# Reshaping a minibinder for a MarR-family regulator

The target is a bacterial DNA-binding transcriptional regulator of the MarR family: MRNEADDNSSIIPPVLSRWTATLLSRAAQKMREGFEARVSDLGLRSKHYGALVLLQNGPLTQVEISRSLWVDRTTMVALIDDLTRLELVQRQRHPEDRRAHAVTLTPKGFEVLKLATQAVDATEAECFAPLSVHEREQLRALLQKLL

The starting binder has 94 residues: SLLERLRRIARFIERVIARYGEDPDEEFYRRAVNRLVWAWYRVWRRLAALGFDPEDVQRELVEVQAARDAPARRRALRRFYRAFRRLLDEVERQ

Folding the sequences together gives this model.
């Protein structure tokens, strides 16, 4: 007897699968879910990871982070508030412009970034397991043409 | 130039180490760290674009921000200076 959960999670409705965009969206969703399952005990969601990566090399303003992640201002404020509540980032006021703040990782933020990066690597390995090394390189090249 | 700015930052770190080592004043430390974060903000992207790796400097800078007592702060400042100096030496060799 089929497991209904497996049927529902594995099946793309045929009417939608005619578009490559649907396949790309579903594959991305599976990778986000795999990542989030691996980092749930850290309190992270996939939306947090990009901000942590951007901050590993130096401070950025919230505007710069939002532009790099392609999110609007309200979403970025919520993301930074989440990361602050998790003690992964901190703000540093500009010495001369009180309205300017740089965002930096905390030491805990660096540790969590390391663990989250391992989770990304593991998620990609699992999700791409059906593809050969050559097919993965081809997929990457094709996606870069689109971007 | 970028190199001159980096040299100025290195001299500022040296002054912070010397001054805080002599008198571990809380307000001085807070203001110095504030200036260091923003000084680093102004240069790290250009360094990365030129192929230098800013991560070690950033990692040590956040330890300076996190340090709570004078011995920890002195250690963090010295580690940060060493990381910054290593990066500056790489830039000077180019």
């Amino acid at each position: 007897m089929r497991n209904e959960a497996d049927d529902n999670s594995s099946i793309i409705p045929p009417v939608l699968s005619r578009w490559t965009a649907t396949l790309l969206s579903r594959a991305a969703q599976k990778m986000r879910e795999g990542f989030e399952a691996r980092v749930s005990d850290l309190g992270l969601r996939s939306k947090h990871y990009g901000a942590l990566v951007l901050l590993q090399n130096g401070p950025l303003t919230q505007v710069e982070i939002s532009r790099s992640l392609w999110v609007d201002r309200t979403t970025m404020v919520a993301l930074i508030d989440d990361l602050t509540r998790l003690e992964l980032v901190q703000r540093q006021r500009h010495p001369e412009d009180r309205r300017a703040h740089a965002v930096t990782l905390t030491p805990k933020g660096f540790e969590v970034l390391k663990l989250a990066t391992q989770a990304v690597d593991a998620t990609e390995a699992e999700c791409f397991a059906p593809l050969s090394v050559h097919e993965r390189e081809q997929l990457r090249a094709l996606l870069q043409k689109l971007l | 130039s970028l190199l001159e700015r980096l040299r100025r930052i290195a001299r500022f770190i040296e002054r912070v180490i010397a001054r805080y080592g002599e008198d571990p004043d809380e307000e001085f430390y807070r203001r110095a760290v504030n200036r260091l974060v923003w000084a680093w903000y102004r240069v790290w992207r250009r360094l990365a674009a030129l192929g230098f790796d800013p991560e070690d400097v950033q990692r040590e800078l956040v330890e300076v921000q996190a340090a709570r007592d004078a011995p920890a702060r002195r250690r963090a400042l010295r580690r940060f200076y060493r990381a910054f100096r290593r990066l500056l030496d790489e830039v000077e060799r180019q």

The site takes in the target's Q56–E64 stretch, the strands and loop from Q90 to T106, and a helix carrying P107 and F110. The binder meets it with helices 2 and 3. All structures and effects here come from computer prediction, with no experiment to confirm them. Each mutant is built on and compared with the template, the best design so far.

Mutant 1. Problem: Are N34L, W44R and Q58A bad news for binding? Binder N34 hydrogen-bonds to target Q92 and the R93 backbone, while binder W44 and Q58 lie along the target's loop around N57 and G58. Solution: Yes, predicted binding suffers badly. No reliable pose emerges, so the blame cannot be assigned.

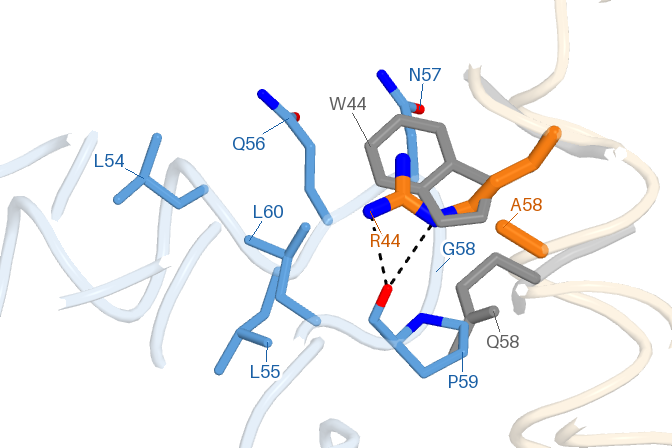
W44R and Q58A beside target N57–L60, with old side chains gray, new ones orange and target residues blue. Throughout, dashed lines are the polar contacts of just the one model drawn; the text goes by what most predictions agree on, which may be fewer bonds.

Mutant 2. Problem: Do W38T, E55M and Q58L do anything to binding? Binder W38 nestles against target R93–P95 and A100–A102. Binder E55 grazes target Q56 and N57, and binder Q58 touches both. Solution: Yes, they are predicted to weaken it greatly, leaving the placement uncertain. One plausible cause is that threonine is too small to cover the tryptophan's broad footprint.

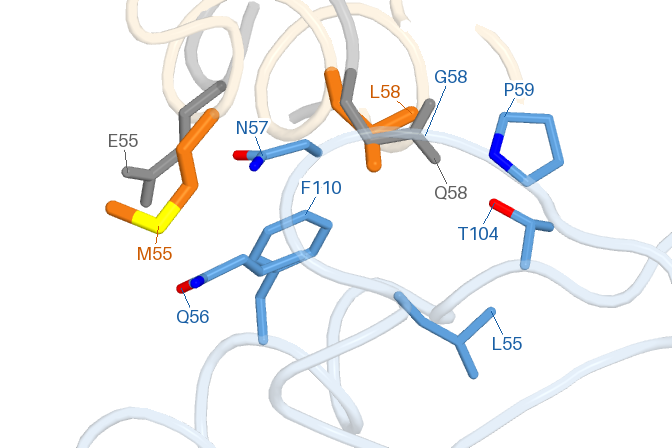
Q58L and E55M near target Q56–G58 and F110.

Mutant 3. Problem: Could V33L, Q58D and A66E give a tighter hold? Binder V33 brushes target Q92, binder Q58 reaches target Q56–G58 and F110, and binder A66 rests on target P107. Solution: No, the modelled hold is far looser, with no trustworthy pose. Placing carboxylates beside nonpolar F110 and P107 may cost them their water without supplying a charged partner.

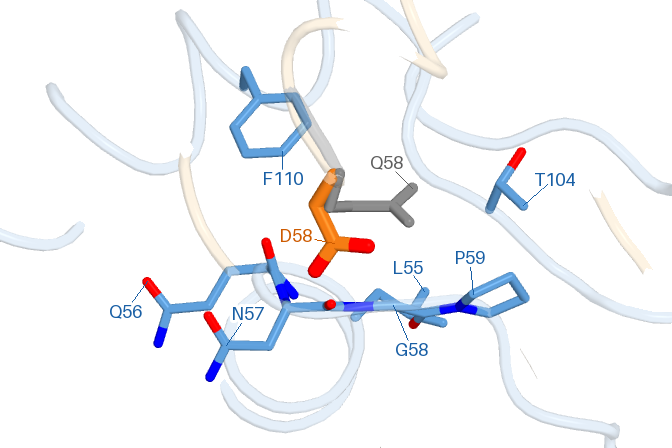
Q58D, laid onto the template's pose, near target Q56–G58 and F110.

Mutant 4. Problem: Should N34E, W44R and A70P go into affinity maturation? Binder N34 bonds to target Q92 and R93. Binder W44 covers target N57, G58 and L60 and bonds to the P59 backbone, while binder A70 has no lasting contact. Solution: No, they are predicted to undermine binding severely. Binder E34 only skims the target. Binder R44 keeps the backbone bond but leaves target N57 and L60, suggesting that arginine is a poor stand-in for the flat ring.

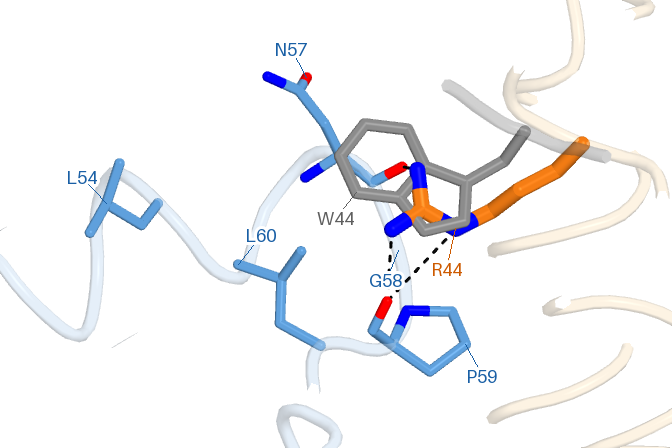
W44R against target N57–L60.

Mutant 5. Problem: Do W40N, R45S and Q65L leave binding better or worse? Binder W40 sits on target P59, binder R45 forms a salt bridge with target E64, and binder Q65 hydrogen-bonds to target Q92 and T104. Solution: Far worse, by prediction, and no dependable pose appears. Each new side chain lacks something the old one used (a ring, a charge, an amide), so any could be responsible.

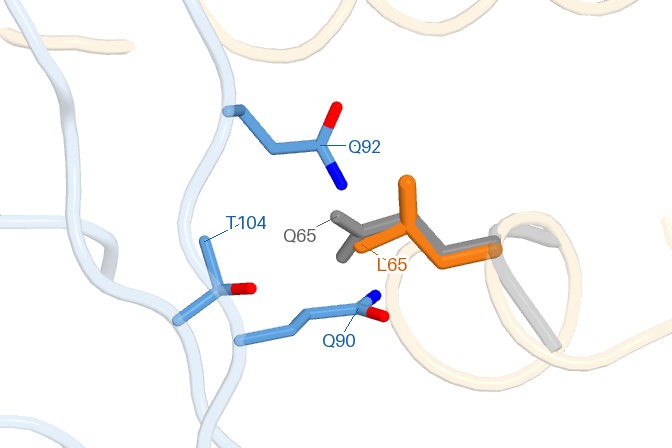
Q65L near target Q90, Q92 and T104.

Mutant 6. Problem: Are E55P, V62A and E63Y bad news for binding? Binder E55 grazes target Q56 and N57, binder V62 meets target L105, T106 and F110, and binder E63 touches target P107. Solution: No, good news: predicted binding rises, and this mutant becomes the template. Binder A62 trades target L105 for P107, binder Y63 lies on P107 too, and binder P55 makes only light contact. A smaller residue may let the helix settle closer, and an aromatic ring probably suits proline better than a carboxylate does, but the credit is shared.

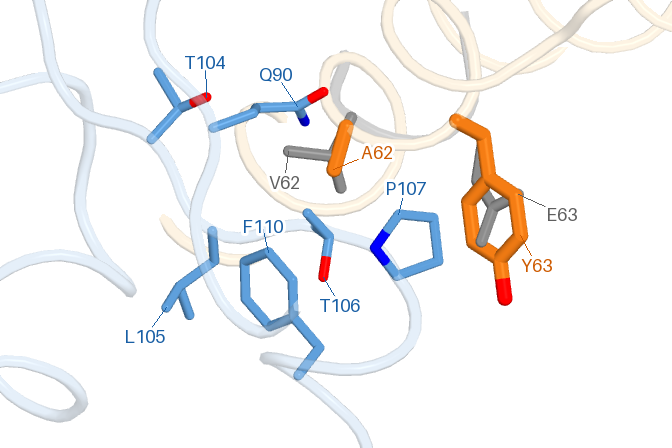
V62A and E63Y facing target L105–P107 and F110.

Mutant 7. Problem: Do R45I, R59K and A66I do anything to binding? Binder R45 pairs with target E64, binder R59 leans on target F110, and binder A66 touches target P107. Solution: Yes, they weaken it in the model. Binder K59 and I66 keep their partners, but I45 has no charge and merely brushes target L60. The missing salt bridge is the likeliest cost.

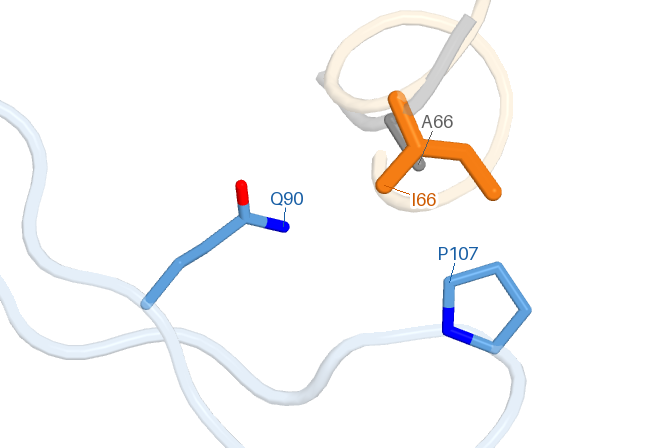
A66I near target Q90 and P107.

Mutant 8. Problem: Could N34M, W40A and R59M tighten the hold? Binder N34 hydrogen-bonds to target Q92, while binder W40 and R59 rest on target P59 and F110 respectively. Solution: No, the predicted hold is much looser. Binder M34 gives up the bond and lies against target R93 and P95. The other two keep their partners, though alanine presumably covers far less of the proline than tryptophan does.

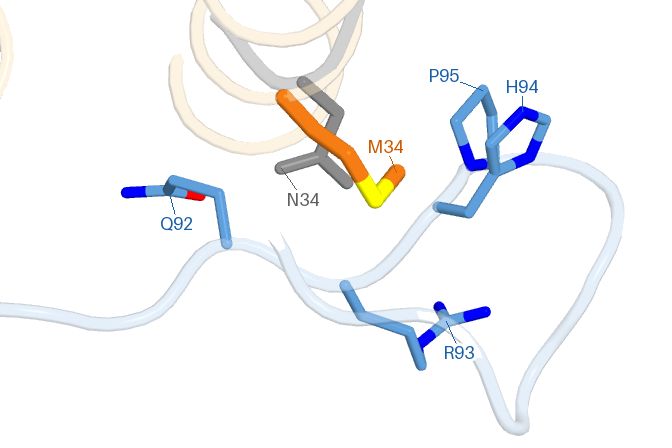
N34M beside target Q92–P95.

Mutant 9. Problem: Should W38F, R42L and Q58F go into affinity maturation? Binder W38 bonds to the backbone of target Q92 and R93, binder R42 skims target H94, and binder Q58 touches target Q56–G58 and F110. Solution: No, they seem to undermine predicted binding. Binder F38 loses the backbone bonds along with target A100 and H101, and binder L42 has no stable contact. Binder F58 adds target P59 and T104, but that apparently cannot offset losing the larger ring and its NH donor at 38.

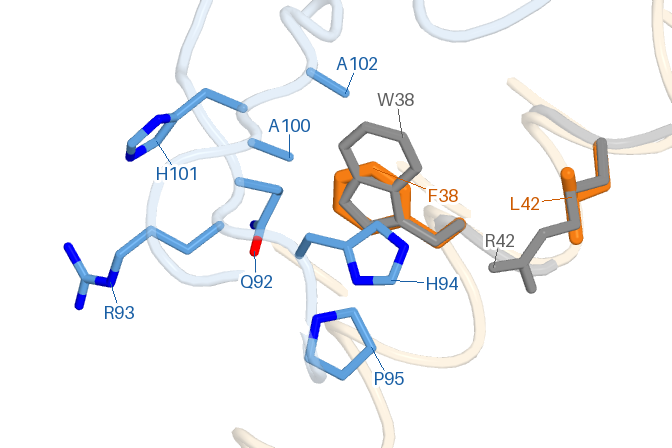
W38F and R42L near target Q92–P95 and A100–A102.

Mutant 10. Problem: Is binding better or worse with N34Y, A62M and Q65L? Binder N34 and Q65 both hydrogen-bond to target Q92, the latter also to T104, and binder A62 fits against target T106, P107 and F110. Solution: Much worse, as computed. Binder Y34 and L65 touch target Q92 without bonding. Binder M62 reaches target L105, but binder Q58 and R59 lose target F110, as though the bulk were pushing helix 3 away.

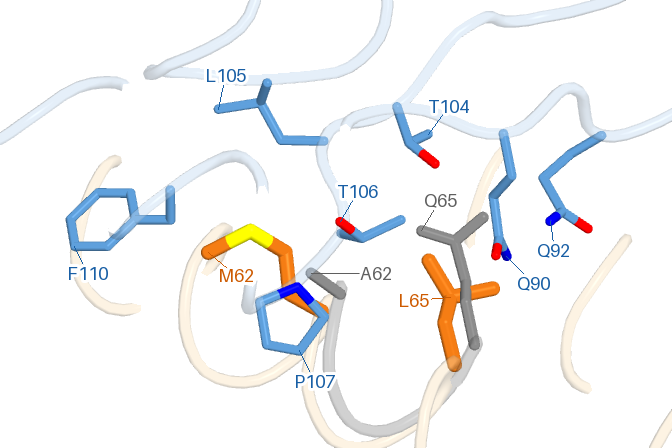
A62M and Q65L near target Q90, Q92, T104–P107 and F110.

Mutant 11. Problem: Are A48L, Q58A and R74L bad news for binding? Binder A48 and R74 have no persistent target contact, while binder Q58 touches target Q56–G58 and F110. Solution: No, predicted binding improves, and this is the new template. Binder A58 keeps only target N57, binder L48 just brushes it, and binder L74 stays clear of the target. The contacts do not explain the gain. Q58A also appears in mutant 1, which casts suspicion on its companions there.

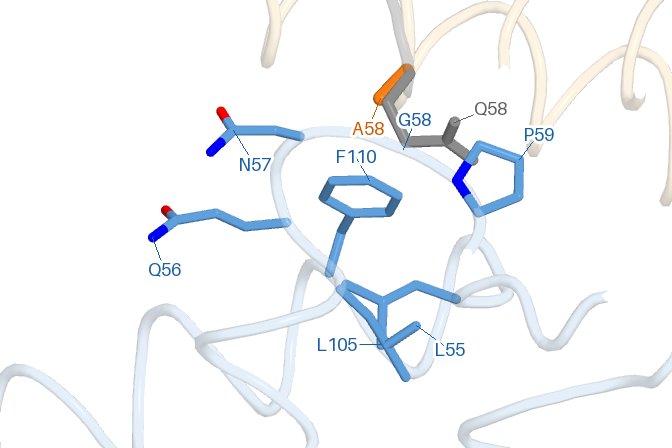
Q58A near target Q56–G58 and F110.

Mutant 12. Problem: Do R31E, N34L and W44R do anything to binding? Binder R31 has no regular partner, binder N34 bonds to target Q92, and binder W44 spans the target's N57–L60 loop. Solution: Yes, they weaken predicted binding sharply. Binder E31 stays unengaged, and L34 touches target Q92 without a bond. Binder R44 bonds to the backbone of target N57 and P59, yet binder P54 and P55 lose N57. Extra hydrogen bonds apparently need not mean a better fit.

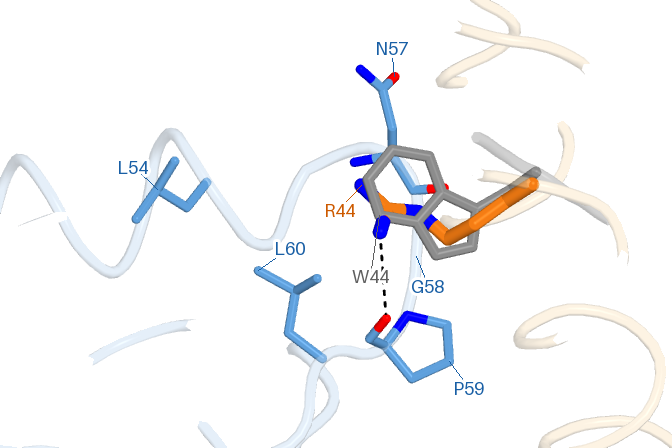
W44R beside target L54 and N57–L60.

Mutant 13. Problem: Could R31E and N34L tighten the hold when joined by R59E? The template's R31 is unengaged, its N34 bonds to target Q92, and its R59 lies on target F110. Solution: No, the predicted hold stays similar, so the template stands. Binder L34 rests on target Q92 and R93, binder E31 grazes R93 and P95, and binder E59 keeps target F110. Binder R35 gains a salt bridge to target E96. Since mutant 12 shares the first two replacements, W44R is the likely culprit there.

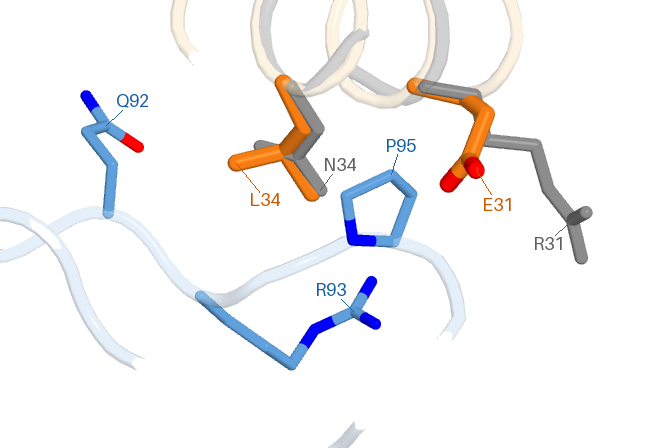
N34L and R31E near target Q92, R93 and P95.

Mutant 14. Problem: Should W40M, L48R and R59L go into affinity maturation? Binder W40 now bonds to the target's N57 backbone as well as covering P59. Binder L48 brushes target N57, and binder R59 meets target F110. Solution: No, the model expects a large loss. Binder R48 and L59 keep similar contacts, but M40 cannot make the backbone bond. Binder W44 also loses target L60 and its bond to P59, hinting that the two tryptophans grip this loop together.

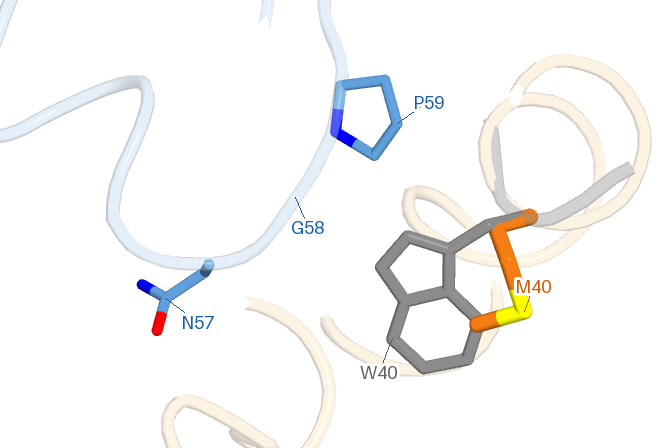
W40M beside target N57–P59.

Mutant 15. Problem: Do N34E, W44R and Q65A leave binding better or worse? Binder N34 bonds to target Q92, binder W44 covers target N57–L60, and binder Q65 bonds to target Q92 and T104. Solution: Far worse in the prediction. Binder E34 finds a salt bridge with target R93, but binder R44 leaves target L60 and binder A65 hardly reaches the strands. The new charge pair seems unable to repay those losses.

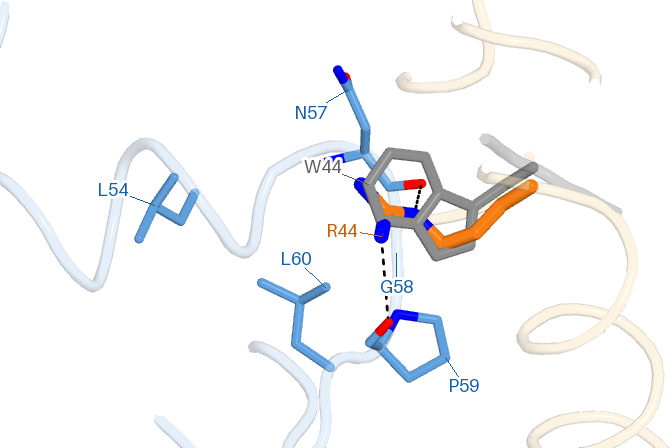
W44R alongside target N57–L60.

Mutant 16. Problem: Are L48I, P54V and R59H bad news for binding? Binder L48 grazes target N57, binder P54 rests on it, and binder R59 touches target F110. Solution: No, the prediction is neutral, and the template is kept. Binder I48 and V54 both sit against target N57, which binder P55 now loses, and binder H59 keeps target F110. These contacts appear to accept several shapes.

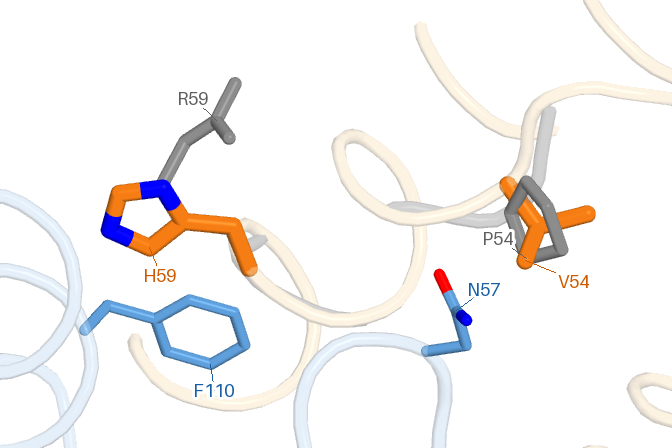
P54V and R59H with target N57 and F110.

Mutant 17. Problem: Do N34H, W44F and A62L do anything to binding? Binder N34 bonds to target Q92, binder W44 bonds to the target's P59 backbone, and binder A62 meets target T106, P107 and F110. Solution: Yes, computed binding falls steeply. Binder H34 only skims the target, and binder F44 covers the loop but has no donor for its backbone. Binder L62 swaps target T106 for L105, and its bulk may add to the trouble.

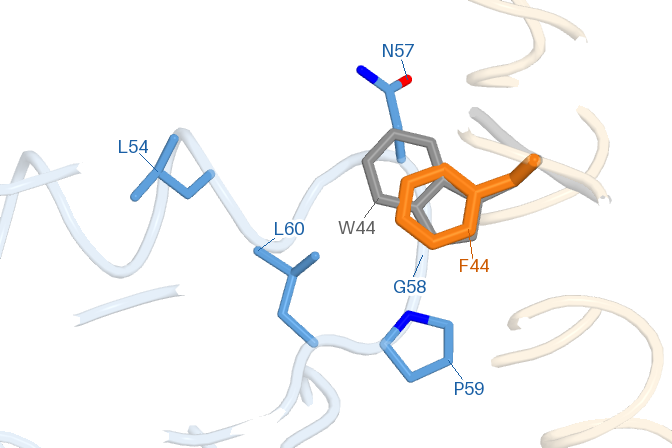
W44F against target N57–L60.

The best design overall is mutant 11, which carries E55P, V62A and E63Y from mutant 6 plus A48L, Q58A and R74L. Its interface is confidently predicted, and it is expected to bind better than the starting binder.

Final sequence: SLLERLRRIARFIERVIARYGEDPDEEFYRRAVNRLVWAWYRVWRRLLALGFDPPDVARELAYVQAARDAPARLRALRRFYRAFRRLLDEVERQ

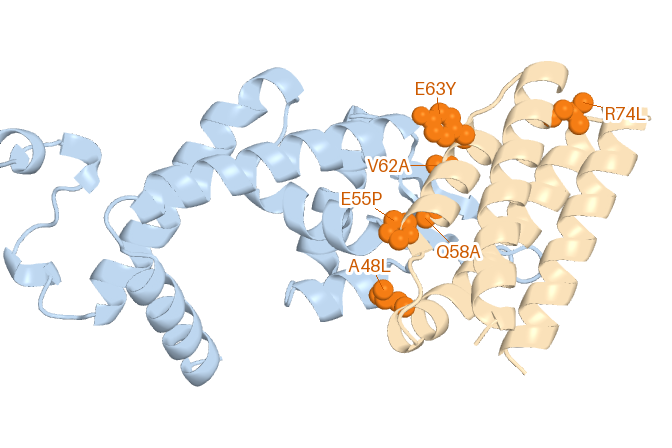
The final complex, with the target pale blue, the binder pale orange and side chains that differ from the start as orange spheres.

So what does this target want? The predictions favor tryptophans on binder helix 2: W38 against the target's R93–A102 region, and W40 and W44 on its N57–L60 loop. Each offers a broad ring and a hydrogen bond to the backbone, and every mutant that replaces one fares worse. Binder Y41, never varied, and R45 supply a hydrogen bond and a positive charge for target E64.

On helix 3, the predictions favor Q65 as a polar partner for target Q92 and T104, alanines at binder positions 58 and 62, and tyrosine at 63 over target P107. Binder position 59 looks tolerant, and leucine can stand in at 34 in at least one setting. They argue against arginine at binder position 44, methionine or leucine at 62, and nonpolar residues at 45 or 65. Because replacements always come in groups, these preferences are inferences, and the case against W44R is the firmest.